# Helix Side Chains Against a Kunitz-Domain Protein

The target is a BPTI/Kunitz inhibitor domain-containing protein from Clupeocephala, a large group of bony fishes. Kunitz domains are small folds held together by disulfide bonds, and many of them block proteases. Every structure and every outcome below is computed, not measured in a laboratory.

Target sequence: MKQMVIFGVFAFATFYMVHTERPEHCFLPQDEGTDPALGADDFQIMLYYDAAKDLCYPFRYLGEGGNANRFTLERLCMRNCSIRAEEIYPVDETKACHFKKALGECFGTYLRYYYDSIHQKCKKFHWTGCVGNGNRFIDHQACNATCAGIYGEMT

The binder is an 80-residue helical miniprotein that starts as follows.

Starting binder: SRRRRRRIRRLIRRFRRQMRRMKRYIEKNFGDNPAIMNLFKQFEIAFDMNAIEVKEGREDIKDFRRNFKELMKKIREAIA

Structure prediction before any mutation:
């Protein structure tokens, strides 16, 4: 929590609280929308933010309607809604090159890459599909493009 | 290739049929159990994501089959 600075009793407290508030759409309920046509197998996997957990989880989006608590990527959902967004998905992506890999808390098995900053190389791991961090890349090329040459302790 | 994509689509359809059969069984026998119903929904999402991975070429067919087998095993264990 950032330090509150008293600037007159009321003004700084209000200003500080507004700057730390999560956007209102992050508190909307999960909404799968409606199926626009026949073919119930035509859906998209999207992410929604769970405010009680401060985490984003996958769900089936049916294609039409819904609400603004819906994101195409887990990191985008976390960046938009999580109070720990910069800690987990720093804007400077190279900071995440030092993170320990996060396997996640879902049940999927998705081949991804993480950067091992001690041995300075990108390695495979299987991500479960939710709950991660910025040290996770879709392929070896993306991992090297972000992290190659970085050396240091894993955190 | 076109032949590989067609094989992947057929495999996904076959696995979805198995998932739908399991869903009907779970609804009939555990429909009043919110924990089991929610867990099965999470398993359905995991399958959907795995299917996307193989369609996009990030996972091969052998690993997709193995992952489905492991997922179905987890479902069966959860309702045992």
């Amino acid at each position: 929590m950032k330090q509150m600075v008293i600037f007159g009793v009321f003004a700084f407290a209000t200003f500080y609280m507004v700057h730390t508030e999560r956007p209102e759409h992050c508190f909307l309920p999960q909404d799968e929308g409606t199926d626009p046509a026949l073919g119930a197998d035509d859906f998209q996997i999207m992410l929604y933010y769970d405010a009680a957990k401060d985490l984003c989880y996958p769900f089936r989006y049916l294609g039409e309607g819904g609400n603004a608590n819906r994101f195409t990527l887990e990191r985008l959902c976390m960046r938009n809604c999580s109070i720990r967004a910069e800690e987990i998905y720093p804007v400077d992506e190279t900071k995440a090159c030092h993170f320990k890999k996060a396997l996640g808390e879902c049940f999927g098995t998705y081949l991804r890459y993480y950067y091992d900053s001690i041995h300075q190389k990108c390695k495979k791991f299987h991500w479960t599909g939710c709950v991660g961090n910025g040290n996770r890349f879709i392929d070896h090329q993306a991992c090297n493009a972000t992290c190659a040459g970085i050396y240091g302790e894993m955190t | 290739s076109r032949r590989r994509r067609r094989r992947i689509r057929r495999l996904i359809r076959r696995f979805r049929r198995q998932m739908r059969r399991m869903k009907r069984y779970i609804e009939k026998n555990f429909g009043d159990n919110p924990a089991i119903m929610n867990l099965f929904k999470q398993f359905e999402i995991a399958f959907d994501m795995n299917a996307i991975e193989v369609k996009e070429g990030r996972e091969d067919i052998k690993d997709f089959r193995r992952n489905f087998k492991e997922l179905m095993k987890k479902i069966r264990e959860a309702i045992a």

The site on the target combines strands and loops. One loop, Glu105 to Thr109, presents the aromatic ring of Phe107. It leads into a strand with Tyr110, Leu111 and Arg112. A second strand offers Pro58, Phe59 and Arg60, with Ile45, Phe43 and Asp41 close by. The surface is therefore greasy and aromatic in places, with two arginines adding positive charge.

The starting binder meets this site mostly through its second helix. Its Leu39, Gln42 and Phe43 lie against target Phe107, while its Ile45 and Met49 cover target Ile45 and Pro58. Its Asp48 and Glu53 form salt bridges with target Arg60 and Arg112. Each variant below is compared with the incumbent, the best design so far.

## F43I/R58M

Q: Does F43I/R58M sacrifice predicted binding strength?

A: Yes, some predicted strength is sacrificed, and the incumbent stays. On helix 2, Phe43 rests against target Phe107, but Ile43 only grazes it. In the loop after that helix, Arg58 touches target Ile138 despite sitting near the like-charged Arg112; Met58 has just a slight contact with Leu111. Binder Ala46 also loses its backbone hydrogen bond to Tyr110. New contacts from Glu59 to His126 and from Lys74 to Phe107 don't make up for this. The likely reason is lost contact at both swapped positions, though the pair cannot show which swap matters more.

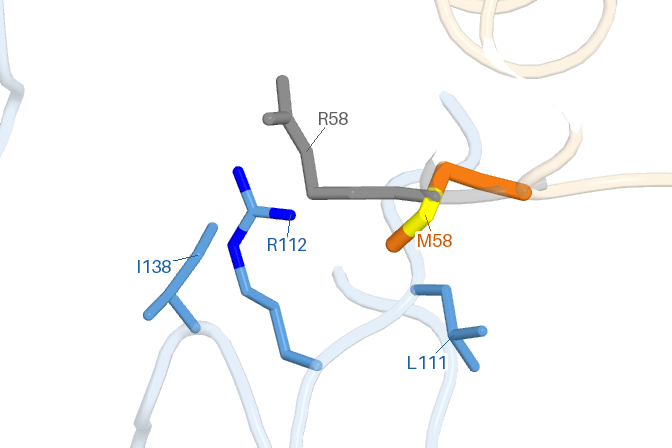
Close-up of R58M near target Leu111, Arg112 and Ile138, with the old side chain gray, the new one orange and the target's residues blue. The close-ups each come from a single predicted structure, whose polar contacts are dashed; a bond that most other predictions lack is treated as absent in the text.

## E44Q/N50Q

Q: Tell me if E44Q/N50Q compromises predicted binding.

A: It doesn't; it is predicted to strengthen it, so both swaps carry forward. On helix 2, Glu44 has only a marginal contact with target Arg60, and Gln44 has none that lasts. Asn50 uses its side chain to hydrogen-bond the backbone of target Thr109, whereas Gln50 lies against Tyr110 instead. Elsewhere, the binder's Lys74 side chain gains a hydrogen bond to the backbone of Phe107. Glutamine is longer than asparagine, which may help it reach Tyr110, but the two swaps are not separated here.

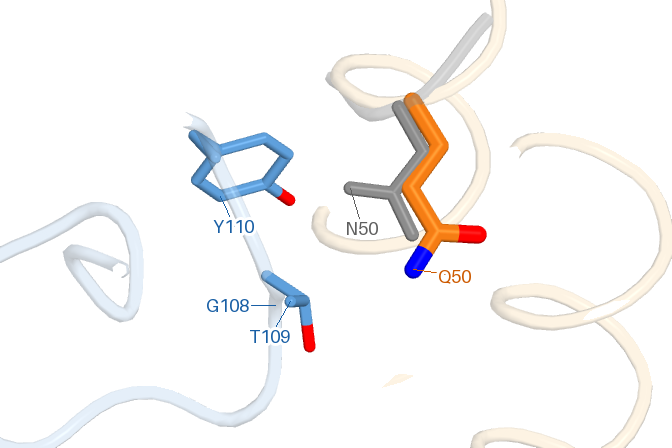
Close-up of N50Q with target Gly108, Thr109 and Tyr110.

## F43A/Q50T

Q: Would the F43A/Q50T variant be preferred over the incumbent for engaging the target?

A: No, the incumbent is predicted to bind far better and remains in place. Both swaps shorten side chains on helix 2. Ala43 hardly reaches target Phe107, and Thr50 hardly reaches Tyr110, where Phe43 and Gln50 each make solid contact. Lys74 now lies against Phe107 but gives up its hydrogen bond to that residue's backbone, while Asn67 gains one to Thr109. Lost size probably explains the drop, with the share of each swap unknown.

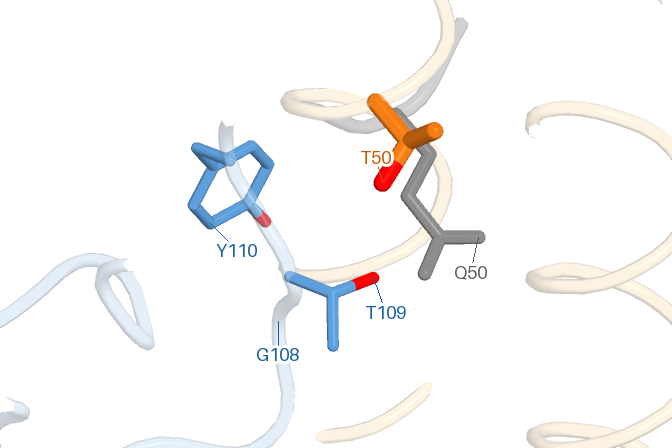
Close-up of Q50T with target Gly108, Thr109 and Tyr110.

## L39T/Q42M

Q: Does L39T/Q42M sacrifice predicted binding strength?

A: No, predicted strength improves, and both swaps join the incumbent. These positions lie near the start of helix 2, facing target Phe107. Leu39 and Gln42 both touch that ring, and so do Thr39 and Met42. One position becomes more polar and the other greasier, yet the contacts listed for them are the same before and after. They do not explain the gain, nor which swap provides it.

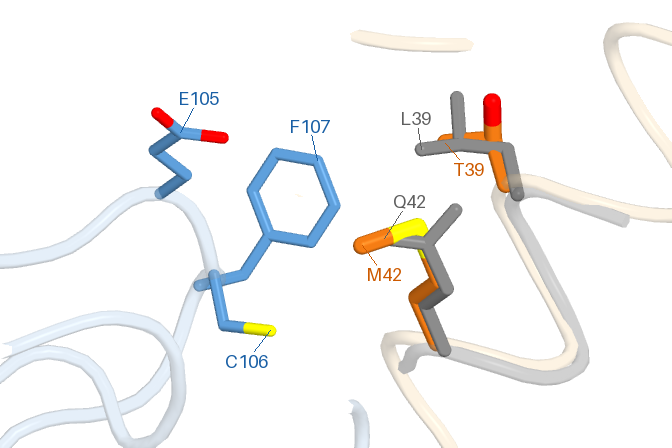
Close-up of L39T and Q42M with target Glu105, Cys106 and Phe107.

## Q50F/R58Y

Q: Tell me if Q50F/R58Y compromises predicted binding.

A: Yes, binding is predicted to be compromised, and the incumbent holds. On helix 2, Phe50 adds target Gly108 and Thr109 to the Tyr110 contact that Gln50 already has. In the loop, Tyr58 keeps Arg58's contact with Ile138, and Gln44 now touches Arg60. The losses lie elsewhere: Arg16's salt bridge with Asp41, Met49's contact with Pro58 and Asn67's with Thr109. Perhaps the bulkier side chains gain locally at the expense of the wider interface.

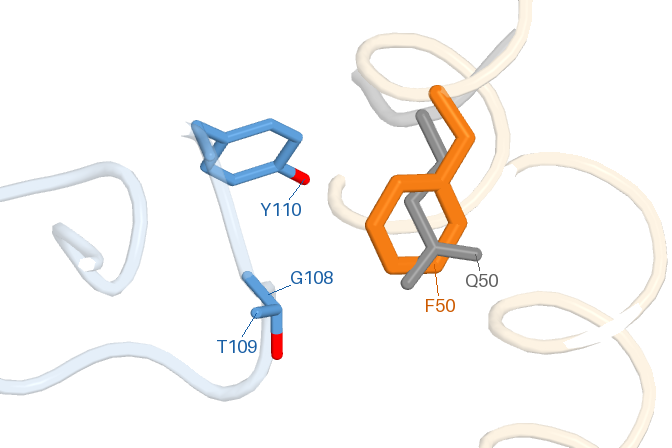
Close-up of Q50F with target Gly108, Thr109 and Tyr110.

## E56Q

Q: Would the E56Q variant be preferred over the incumbent for engaging the target?

A: No; neither is predicted to bind better, and the incumbent is kept. Position 56, late in helix 2, has no lasting target contact as either Glu or Gln. Removing a negative charge there probably matters little because nothing on the target is using it. The model also loses the salt bridge between binder Arg16 and target Asp41, with no visible penalty.

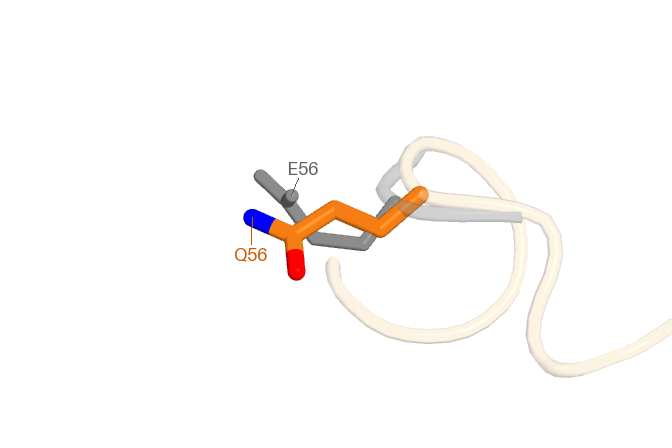
Close-up of E56Q, with no target residue close enough to be drawn.

## F43Y/E53D

Q: Does F43Y/E53D sacrifice predicted binding strength?

A: Yes, a large amount of predicted strength is sacrificed, and the incumbent is unchanged. Tyr43 still rests against target Phe107. Further along helix 2, Asp53 keeps Glu53's salt bridge with Arg112 but loses its contact with Tyr110. Also gone are Arg16's salt bridge with Asp41, Asn67's contact with Thr109 and Lys74's hydrogen bond to the Phe107 backbone; Gln44 gains contact with Arg60. Aspartate is shorter than glutamate, which may be why Tyr110 is lost, but Tyr43 could share the blame.

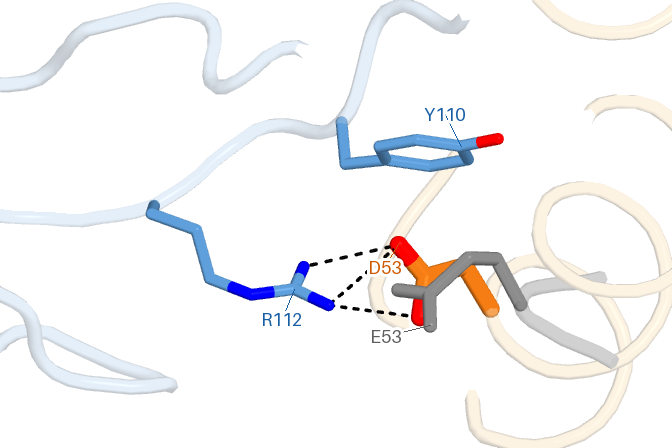
Close-up of E53D with target Tyr110 and Arg112.

## I45F/A46M

Q: Tell me if I45F/A46M compromises predicted binding.

A: Yes, binding is predicted to be badly compromised, so neither swap is adopted. These neighbors sit mid-helix 2. Ile45 covers target Pro58, Phe59 and Arg60, while Ala46 makes a backbone hydrogen bond to Tyr110. In the variant, neither new side chain settles into a position the model can be sure of. Both swaps add bulk, so crowding is a plausible cause, but the pair does not reveal which one does the harm.

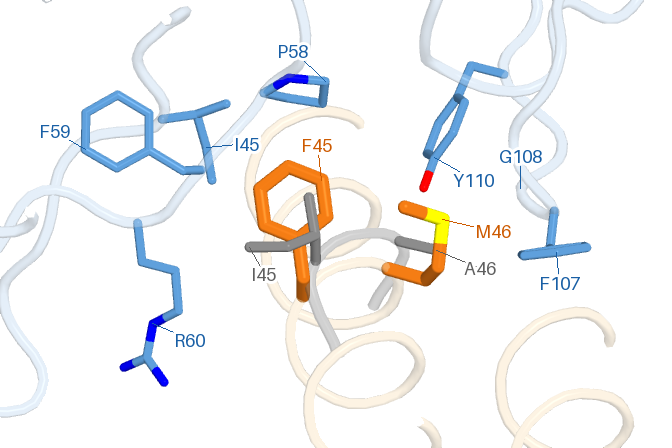
Close-up of I45F and A46M with target Ile45, Pro58, Phe59, Arg60, Phe107, Gly108 and Tyr110.

## E53Q

Q: Would the E53Q variant be preferred over the incumbent for engaging the target?

A: No, the incumbent is predicted to bind far better and stays. This is a single swap on helix 2, so the result belongs to position 53. Gln53 is similar in size to Glu53 and still touches target Tyr110, but it has no charge and cannot form the salt bridge with Arg112. That loss is the likely reason for the drop. Lys74's hydrogen bond to the Phe107 backbone disappears too, while Ala46 gains contact with Phe107.

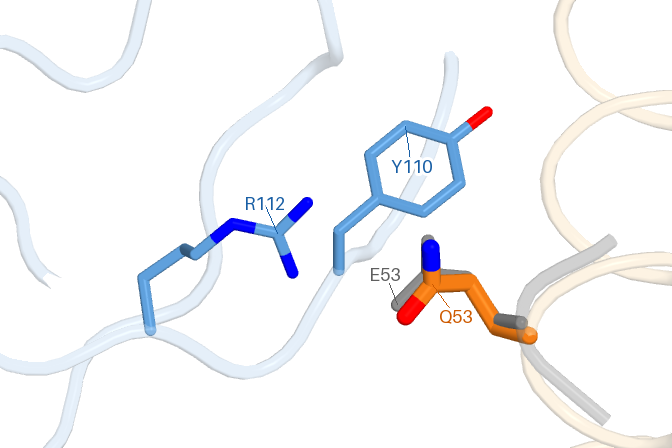
Close-up of E53Q with target Tyr110 and Arg112.

## K74Y

Q: Does K74Y sacrifice predicted binding strength?

A: Yes, much predicted strength is sacrificed, and Lys74 is retained. On helix 3, the lysine side chain hydrogen-bonds to the backbone of target Phe107. Tyr74 makes no lasting target contact at all. A bulky ring seems a poor stand-in for a long, flexible, charged chain here.

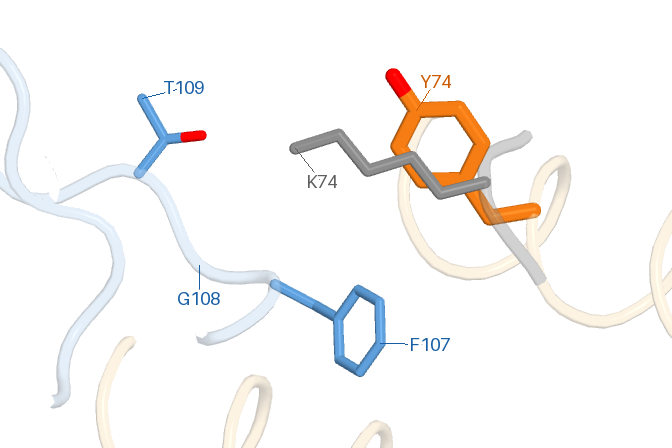
Close-up of K74Y with target Phe107, Gly108 and Thr109.

## R16I/E53D

Q: Tell me if R16I/E53D compromises predicted binding.

A: Yes, binding is predicted to be heavily compromised, and the incumbent survives. Arg16, on helix 1, touches target Asp41 and forms a salt bridge with it; uncharged Ile16 cannot. On helix 2, Glu53 contacts Tyr110 and pairs with Arg112. The model places neither Ile16 nor Asp53 with any certainty. Weakened charge pairing is a reasonable inference, but the two positions are not separated.

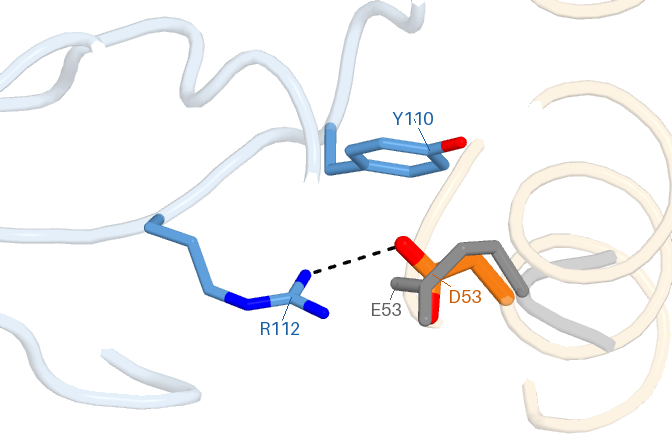
Close-up of E53D with target Tyr110 and Arg112.

## K74M

Q: Would the K74M variant be preferred over the incumbent for engaging the target?

A: No, the incumbent is predicted to bind better, though the gap is smaller than for K74Y. Met74 lies against target Phe107 but cannot replace lysine's hydrogen bond to that residue's backbone. Asn67 also loses its contact with Thr109. Greasy contact alone appears to be only a partial substitute for lysine's polar end, which stays in the incumbent.

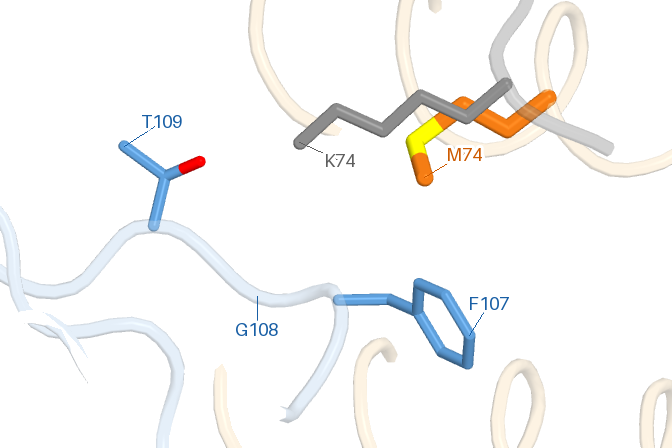
Close-up of K74M with target Phe107, Gly108 and Thr109.

## M49F

Q: Does M49F sacrifice predicted binding strength?

A: Yes, predicted strength falls sharply, and Met49 stays. This helix 2 methionine touches target Ile45, Pro58, Tyr110 and Gly129. Phe49 keeps Ile45 and Tyr110 and gains Trp127, but loses Pro58 and Gly129. A rigid ring probably fits this patchwork surface less well than a flexible methionine.

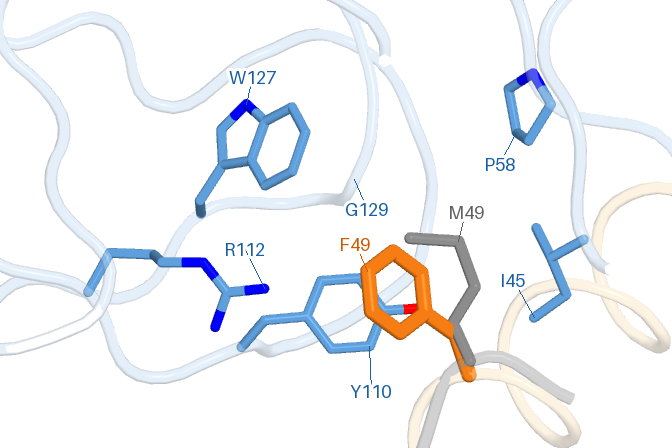
Close-up of M49F with target Ile45, Pro58, Tyr110, Arg112, Trp127 and Gly129.

## F43K/R58Y

Q: Tell me if F43K/R58Y compromises predicted binding.

A: Yes, binding is predicted to be severely compromised, and the incumbent persists. Lys43 still touches target Phe107, and Tyr58 still touches Ile138. Ala46 gains contact with Phe107, but Arg16's salt bridge with Asp41 and Lys74's hydrogen bond to the Phe107 backbone are lost. Placing a charge against a greasy ring may be costly, although R58Y could contribute as well.

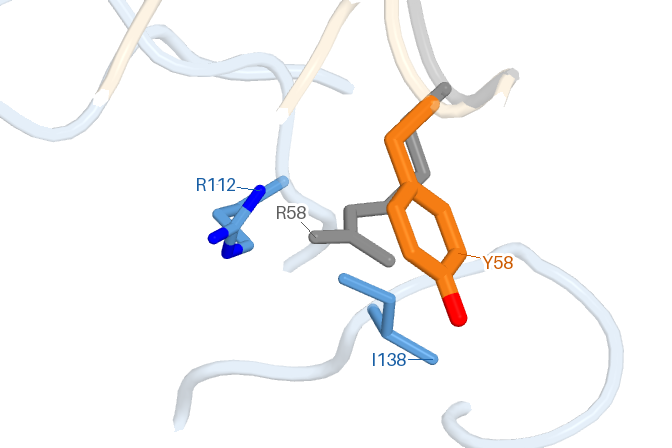
Close-up of R58Y with target Arg112 and Ile138.

## T39A/R58Y

Q: Would the T39A/R58Y variant be preferred over the incumbent for engaging the target?

A: No, the incumbent is predicted to bind far better, so both swaps are dropped. Thr39 rests against target Phe107 from helix 2, while the smaller Ala39 has no lasting contact. Tyr58 again holds on to Ile138. The lost contact at position 39 is a likely factor, but the loop swap cannot be cleared.

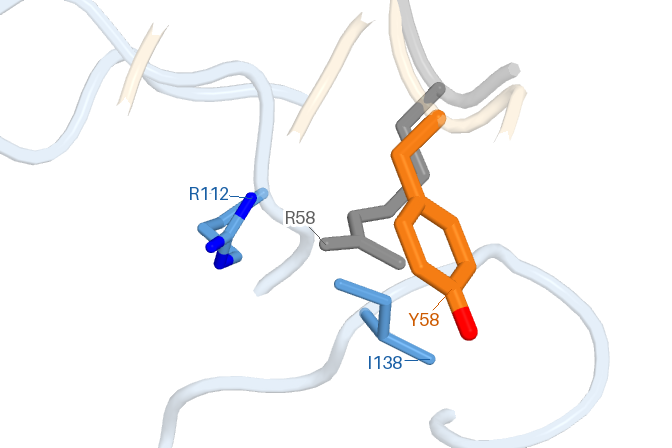
Close-up of R58Y with target Arg112 and Ile138.

## F43I

Q: Does F43I sacrifice predicted binding strength?

A: No, predicted strength improves, and Ile43 enters the incumbent. It keeps Phe43's contact with target Phe107, and from helix 3 both Leu71 and Lys74 now touch that ring too. A smaller greasy side chain may leave room for them. The same swap appears earlier beside R58M in a losing variant, but the incumbent is different there, so this only hints that R58M is the harmful partner.

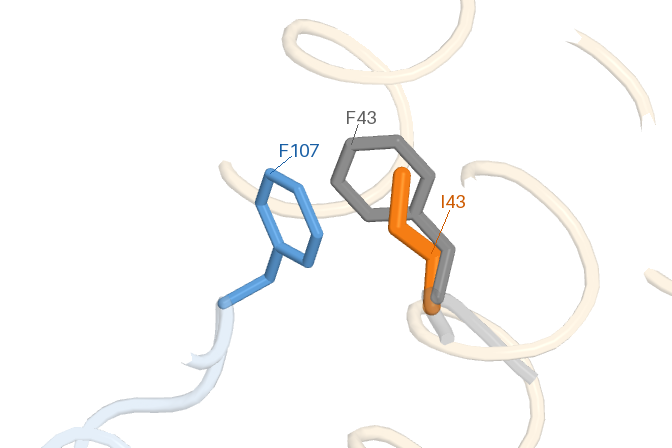
Close-up of F43I with target Phe107.

## E53D/E59M

Q: Tell me if E53D/E59M compromises predicted binding.

A: Yes, binding is predicted to be greatly compromised, and the incumbent stands. Asp53 keeps the salt bridge with target Arg112 but loses Tyr110. In the loop, Met59 reaches Tyr110, which Glu59 does not. Gln50 gains a side-chain hydrogen bond to the Thr109 backbone and a backbone one to Tyr110, and Asn67's side chain also bonds to the Thr109 backbone. So many gains make the contacts a poor guide to this result; the shorter acid is one suspect.

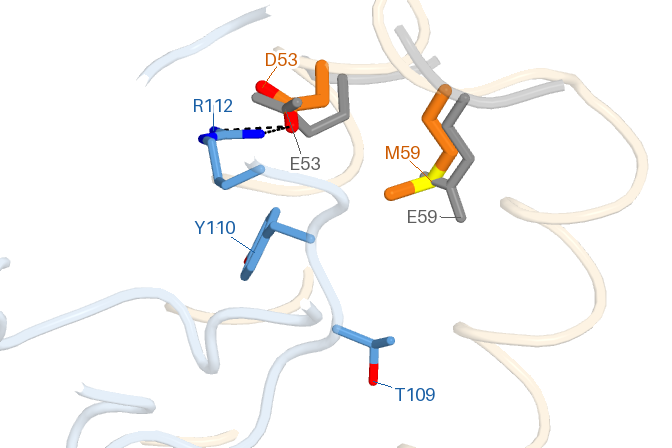
Close-up of E53D and E59M with target Thr109, Tyr110 and Arg112.

## D48N/E53D

Q: Would the D48N/E53D variant be preferred over the incumbent for engaging the target?

A: No, the incumbent is predicted to bind far better. On helix 2, Asn48 still touches target Phe43 and Ile45, but without a charge it loses Asp48's salt bridge with Arg60. Asp53 again keeps Arg112 and loses Tyr110. Lys41 pairs with target Glu32 but crowds the like-charged Arg60, while Met49 loses Pro58 and Lys74 loses its hydrogen bond to the Phe107 backbone. Weaker acidic contacts offer a plausible explanation, shared between the two swaps.

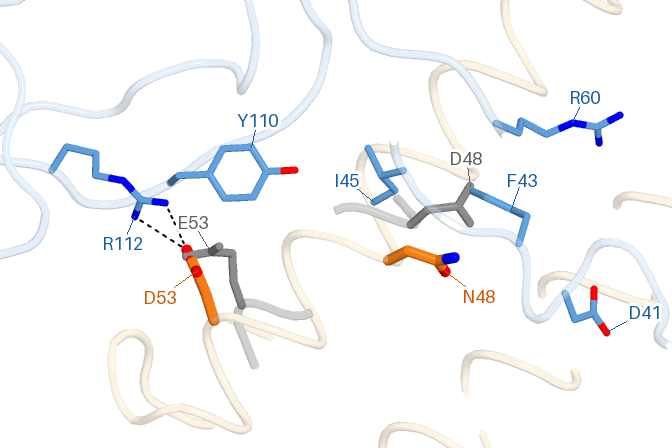
Close-up of D48N and E53D with target Asp41, Phe43, Ile45, Arg60, Tyr110 and Arg112.

## The Final Design

The best design is the incumbent from F43I. It carries L39T, Q42M, F43I, E44Q and N50Q, and is predicted to bind far better than the starting binder.

Final binder: SRRRRRRIRRLIRRFRRQMRRMKRYIEKNFGDNPAIMNTFKMIQIAFDMQAIEVKEGREDIKDFRRNFKELMKKIREAIA

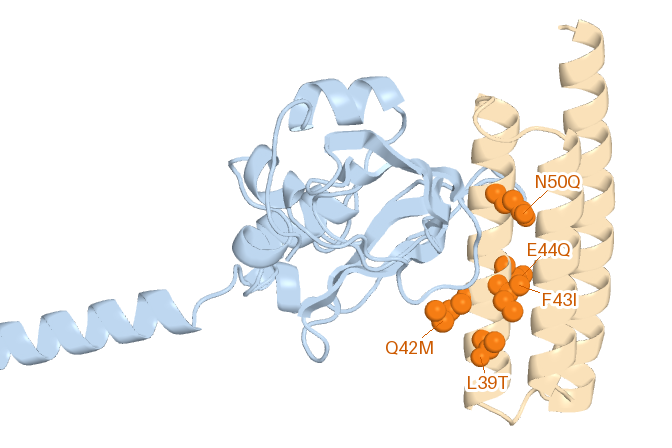
The whole final complex, with the target pale blue, the binder pale orange and the side chains that differ from the start shown as orange spheres.

## What This Target Wants from a Binder

The predictions favor a second helix that covers target Phe107 with modest side chains. Ile43 is the clearest case, since it wins alone, while Ala, Tyr and Lys at 43 all appear in losing pairs. Thr39 and Met42 arrive together in a winning pair, so their separate merits are unknown; Ala39 appears only in a losing one.

Position 53 needs both length and negative charge. Gln loses alone, and Asp loses in every pair that includes it, which suggests that the binder should reach Tyr110 and pair with Arg112 at once. Asp48 probably matters for Arg60 in a similar way, though D48N is never tried alone.

Met49 and Lys74 are best left as they are: Phe at 49, and Tyr or Met at 74, all lose as single swaps. Lys74 seems to be valued for its hydrogen bond to the Phe107 backbone. Ile45 and Ala46 also look worth keeping, since enlarging both together is costly.

Other positions are less certain. Gln50 arrives in a winning pair, and Thr or Phe there appears in losing ones. Arg58 looks awkward beside Arg112, yet every variant that replaces it loses, always with another swap present. Position 56 appears free to change. The main things to avoid are shortened or neutralized acids facing the arginines, and added bulk in the middle of helix 2.